The target is cytochrome c from Reyranella.

Target sequence: MSAAGAAYYFSAKSPPLIDPTDRRQVVLGERLYASTCASCHGASLEGQPDWRRRLPNGRLPAPPHDASGHTWHHSDADLIRVTKLGPAAYPAGHQTDMPAFEGALSDSEIAAVLAFIMSKWPEEIRARQARSNFATPR

Starting nanobody, numbered sequentially along the chain like the target: DVQLQESGGGLVQAGGSLRLSCAASGSVSSMILMGWWRQAPGKEREFVARIFSNGLIDLADSVKGRFTISIDSAENTLALQMNRLKPEDTAVYYCFALSGPSYWGQGTQVTVSS

All structures here are computed, and every effect on binding is a prediction from the modelled interface, not a measurement.

## Round 1: Arg50His

With Arg50His, predicted affinity is far lower than for the starting design. Arg50, in the binder's CDR2, forms a salt bridge with target Glu109 and a hydrogen bond to the backbone of target Ala104. Histidine is shorter and mostly uncharged, so it probably cannot do both jobs. The variant has no reliable pose, and the starting design remains the running best.

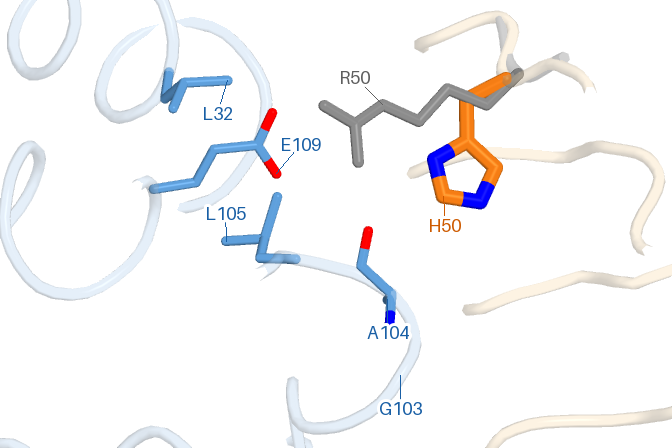
Arg50His laid onto the earlier pose near target Ala104 and Glu109, with the old side chain gray, the new one orange and target residues blue. Only one of the repeated predictions is pictured each time, with dashes for its possible hydrogen bonds; the text follows the consensus of the predictions, so the two can differ.

## Round 2: Leu98Lys + Gly100Ile

Leu98Lys + Gly100Ile is predicted to be severely damaging. In the binder's CDR3, Leu98 rests against target loop residues Pro99, Phe101 and Ala104, while Gly100 only grazes target Pro99. No dependable pose emerges. Lysine may bring charge onto a nonpolar patch, and isoleucine may crowd the loop, but the two effects cannot be separated.

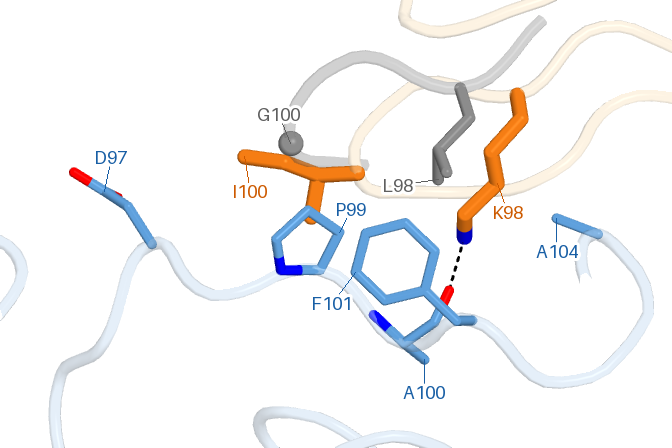
Leu98Lys + Gly100Ile, with target Pro99, Phe101 and Ala104.

## Round 3: Asp58Tyr

Predicted affinity is much lower after Asp58Tyr. Asp58 in CDR2 forms a salt bridge with target Arg31, though it also lies near the like charge of target Glu109. Tyrosine removes both the attraction and the repulsion, and the complex can no longer be modelled with confidence. The salt bridge is probably worth more than the repulsion costs, although the ring's bulk may also matter.

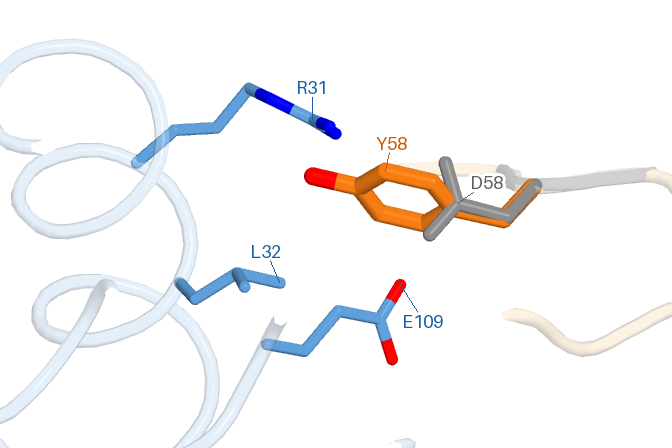
Asp58Tyr laid onto the earlier pose, near target Arg31 and Glu109.

## Round 4: Arg50Met + Gly100Ile

The pair Arg50Met + Gly100Ile is predicted to be highly damaging. Methionine keeps much of arginine's length but has no charge to offer target Glu109 and no donor for the target Ala104 backbone. Isoleucine again adds bulk beside target Pro99. With no trustworthy pose, either replacement could be responsible.

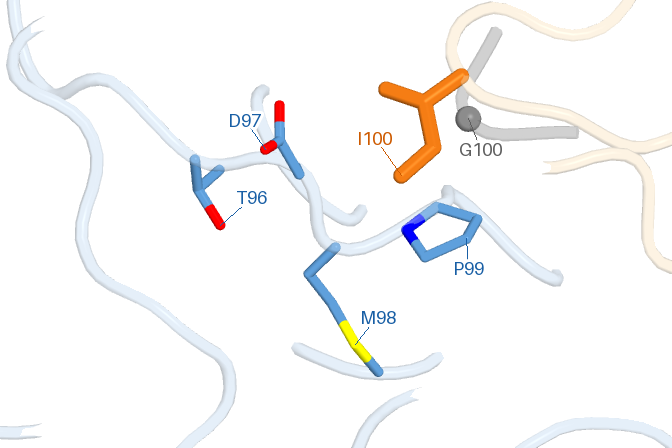
Gly100Ile laid onto the earlier pose, beside target Asp97, Met98 and Pro99.

## Round 5: Leu33Ser + Leu56Val

Leu33Ser + Leu56Val leaves predicted affinity far lower. Leu33 in CDR1 makes only glancing contact with target Ala104, and Leu56 in CDR2 leans on target Arg31. Both replacements remove nonpolar surface, which might weaken the interface or the support for the binder's loops. The placement of this variant is too uncertain to say which.

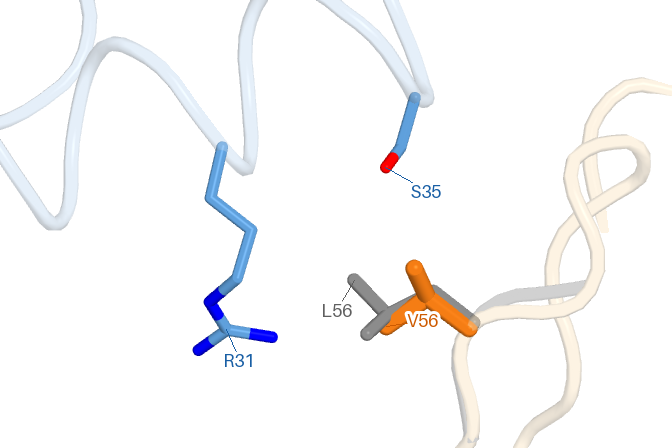
Leu56Val laid onto the earlier pose, near target Arg31 and Ser35.

## Round 6: Asn54Asp

Asn54Asp is predicted to be advantageous and becomes the running best. Asn54 in CDR2 only brushes Ala34 and Ser35 on a target helix, whereas Asp54 sits against Ser35 and hydrogen-bonds to it. The two side chains have nearly the same shape, so the gain plausibly comes from the carboxylate being a stronger hydrogen-bond acceptor.

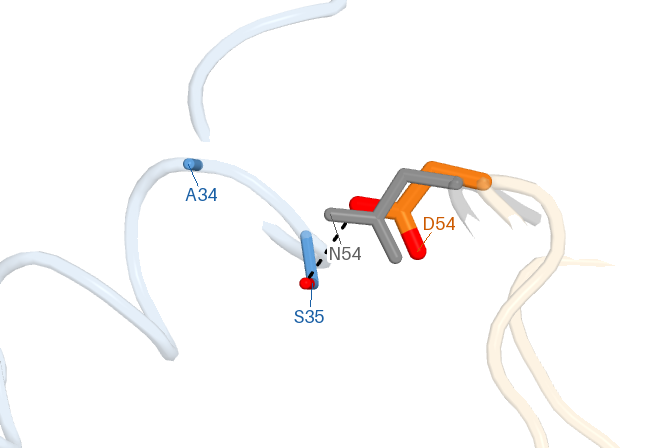
Asn54Asp, with target Ala34 and Ser35.

## Round 7: Asp54Tyr + Gly100Ala

For Asp54Tyr + Gly100Ala, predicted affinity is much lower than for the running best. Tyrosine puts a large ring in place of the compact acceptor that engages target Ser35. Alanine adds a methyl group, and restricts the binder's backbone, where Gly100 skims target Pro99 and Ala100. Either could explain why no convincing pose is found.

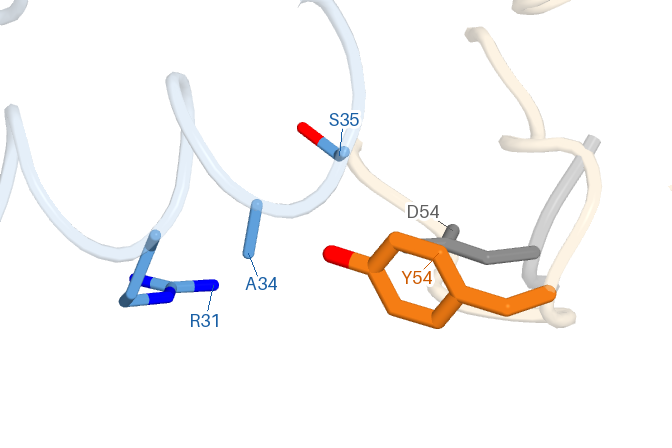
Asp54Tyr, with target Arg31, Ala34 and Ser35.

## Round 8: Phe96Leu + Ser99Gly

Predicted affinity is higher with Phe96Leu + Ser99Gly, and both CDR3 replacements enter the running best. Leu96 lies against target Ala104, as the phenylalanine did. Ser99 had no consistent contact, while Gly99 just reaches target Pro99. Elsewhere, binder Leu33 settles onto target Ala104, and binder Asp58 is no longer close to target Glu109. A smaller side chain and a more flexible backbone may improve the fit, but neither can be credited alone.

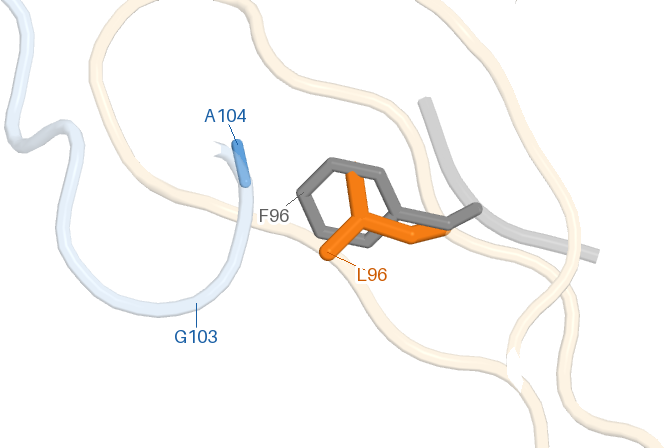
Phe96Leu, with target Gly103 and Ala104.

## Round 9: Arg50His

On the current running best, Arg50His is predicted to be strongly damaging. This time there is a pose to read, though a shifted one. His50 touches and hydrogen-bonds to target Glu109, but the salt bridge and the bond to the target Ala104 backbone are gone.

Binder framework residue Trp37 gains contact with target Gly103 and Leu105, and binder Phe47 with target Ser106. Meanwhile binder Ile32, Leu33 and Phe52 lose their packing against target Pro99, Ala104 and Ser35, respectively. Arginine's reach and charge seem to hold the binder in register, despite the like charge of target Arg31 nearby.

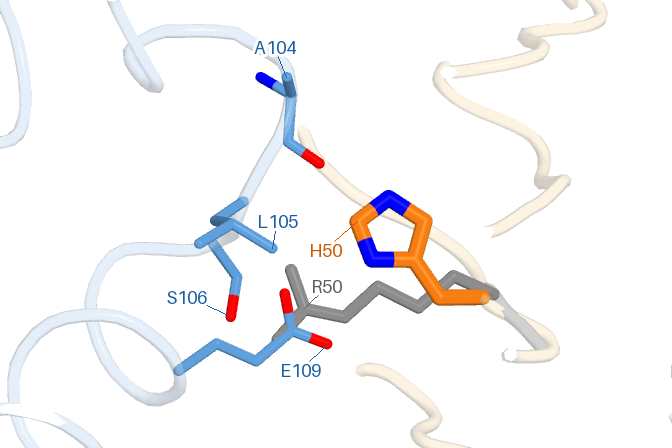
Arg50His, with the old binder laid onto the new pose, near target Ala104, Ser106 and Glu109.

## Round 10: Phe52Ile + Asp54Ile

Phe52Ile + Asp54Ile gives a far lower predicted affinity, with no credible pose. Phe52 in CDR2 covers Leu32, Ser35 and Thr36 of the target helix, a surface that the smaller, branched isoleucine may not span. At binder position 54, isoleucine cannot hydrogen-bond to target Ser35. Both replacements alter the hold on the same helix, so their shares of the loss are unknown.

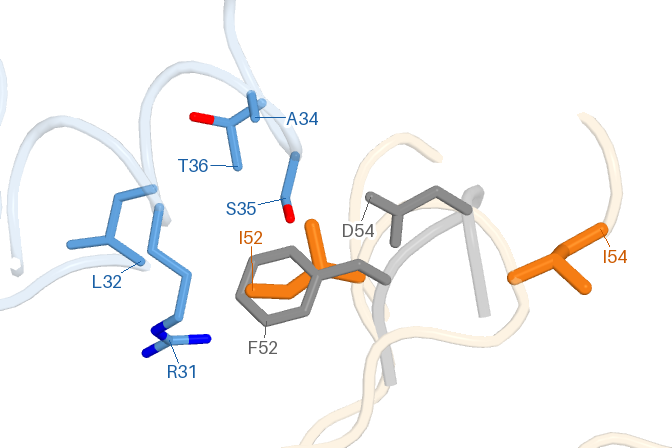
Phe52Ile + Asp54Ile laid onto the earlier pose, near target Leu32, Ser35 and Thr36.

## Round 11: Leu33Trp + Gly99Ser

The combination Leu33Trp + Gly99Ser is predicted to be very damaging. Binder Leu33 now fits against target Ala104, where tryptophan may be too large. Gly99Ser reverses a replacement that lightly touches target Pro99. The variant cannot be placed reliably, and since earlier designs could be placed with Ser99, tryptophan is the likelier, though unproven, cause.

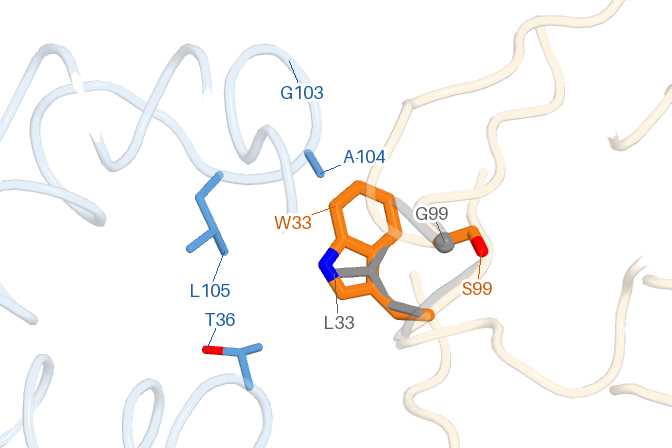
Leu33Trp + Gly99Ser laid onto the earlier pose, near target Thr36, Gly103 and Ala104.

## Round 12: Arg50Ile + Leu56Ile

After Arg50Ile + Leu56Ile, predicted affinity is much lower. Ile50 can form neither of arginine's polar links to target Glu109 and Ala104, while Ile56 only reshapes the nonpolar side chain beside target Arg31. The pose is unresolved, but the results for Arg50His alone suggest that losing the arginine is explanation enough.

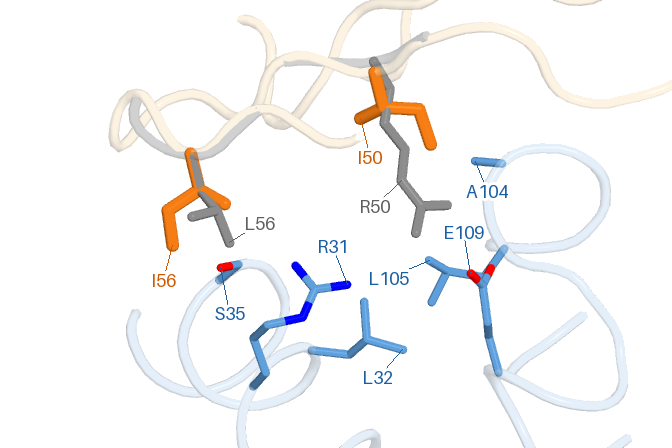
Arg50Ile + Leu56Ile laid onto the earlier pose, near target Arg31, Ala104 and Glu109.

## Round 13: Leu56Val + Ser102Lys

Leu56Val + Ser102Lys is predicted to be advantageous, and the pair joins the running best. In CDR3, Ser102 only grazed target Ala100 and Glu102, whereas Lys102 hydrogen-bonds to the backbone of target Glu102; no salt bridge is seen. Val56 retains just light contact with target Arg31 and Ser35. Binder Leu98 loses its packing with target Ala104, and a backbone hydrogen bond between binder Gly100 and target Ala100 disappears.

The lysine's new bond may outweigh these losses, though it is not tested alone. Valine can evidently be accommodated at position 56, which points suspicion in round 5 toward Leu33Ser.

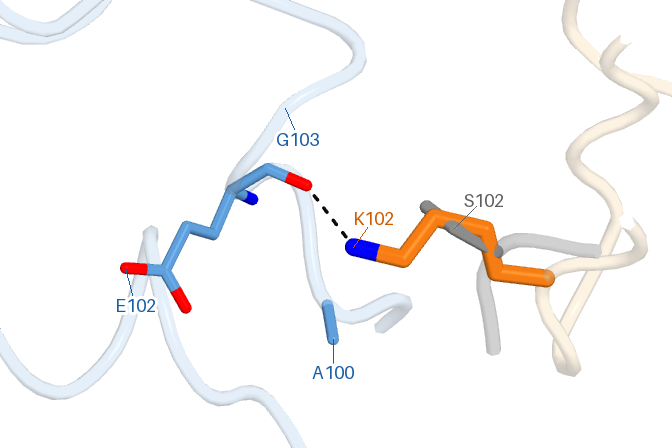
Ser102Lys, with target Ala100, Glu102 and Gly103.

## Round 14: Asp54Gly + Leu96Lys

Predicted affinity is far lower for Asp54Gly + Leu96Lys. Gly54 has no side chain, and the hydrogen bond and packing with target Ser35 vanish. Leu96 by now only skims target Ala104, and Lys96 lies against target Gly103 instead. Binder Ile32 also loses target Pro99, and binder Lys102 loses its bond to target Glu102. The hold on both helix and loop appears to loosen, with neither replacement isolated as the cause.

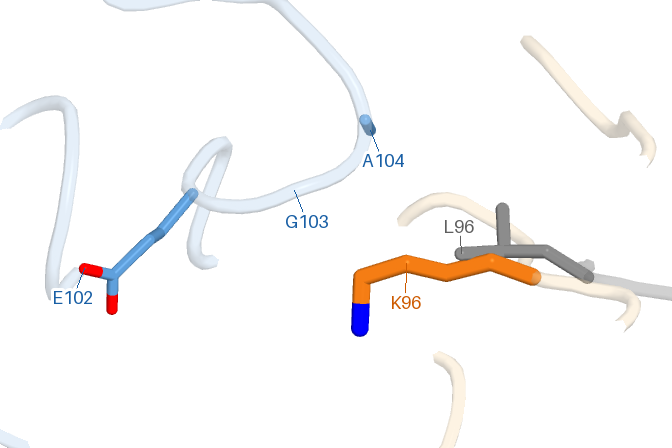
Leu96Lys, with target Glu102, Gly103 and Ala104.

## Round 15: Pro101Arg

Pro101Arg is predicted to be tolerated, with affinity about unchanged. Neither proline nor arginine at this CDR3 position makes lasting contact with the target, which probably explains why so large a chemical change matters so little. The running best keeps its proline.

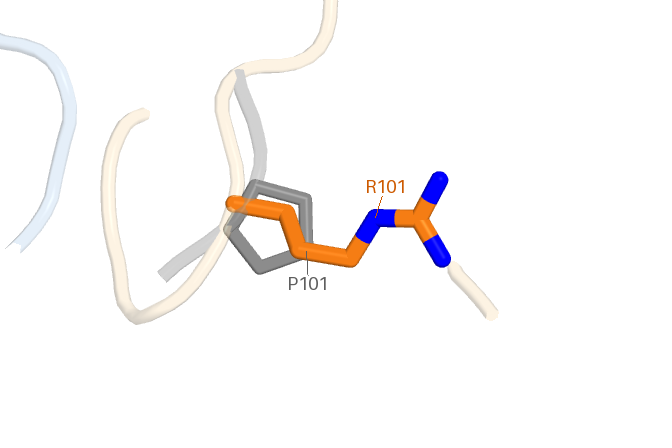
Pro101Arg, with no target residue close enough to be drawn.

## The overall best

The best design comes from round 13 and carries Asn54Asp + Leu56Val + Phe96Leu + Ser99Gly + Ser102Lys. Its predicted affinity is far higher than that of the starting design, and its interface is modelled with moderate confidence.

Final sequence: DVQLQESGGGLVQAGGSLRLSCAASGSVSSMILMGWWRQAPGKEREFVARIFSDGVIDLADSVKGRFTISIDSAENTLALQMNRLKPEDTAVYYCLALGGPKYWGQGTQVTVSS

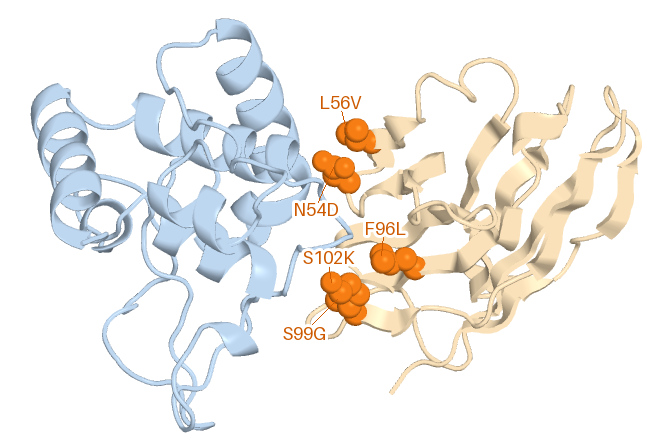
The whole final complex, with the target pale blue, the binder pale orange and side chains that differ from the start as orange spheres.

## What the target wants

The predictions favor matched charges and compact polar contacts on the target's helices. Binder Arg50 links target Glu109 to the Ala104 backbone, binder Asp58 pairs with target Arg31, and binder Asp54 hydrogen-bonds to target Ser35. Single replacements support these three choices, even though Arg50 and Asp58 each sit near a like charge in the final model. The ring of binder Phe52 covers target Ser35 and Thr36.

Along the target loop from Pro99 to Ala104, the favored design offers nonpolar side chains and backbone hydrogen bonds. Binder Ile32 and Leu98 meet target Pro99, with Leu98 also reaching target Phe101, and binder Leu33 and Trp37 meet target Ala104. Binder Trp37 and Lys102 bond to the backbones of target Gly103 and Glu102, respectively. Binder Val56, Leu96, Gly99 and Lys102 are supported only as members of pairs, while position 101 accepts proline or arginine.

Above all, the predictions argue against giving up the binder's Arg50, Asp54 or Asp58. Less certainly, because the evidence comes from paired replacements, they disfavor lysine at binder position 96 or 98, serine or tryptophan at 33, isoleucine at 52, and enlarging Gly100.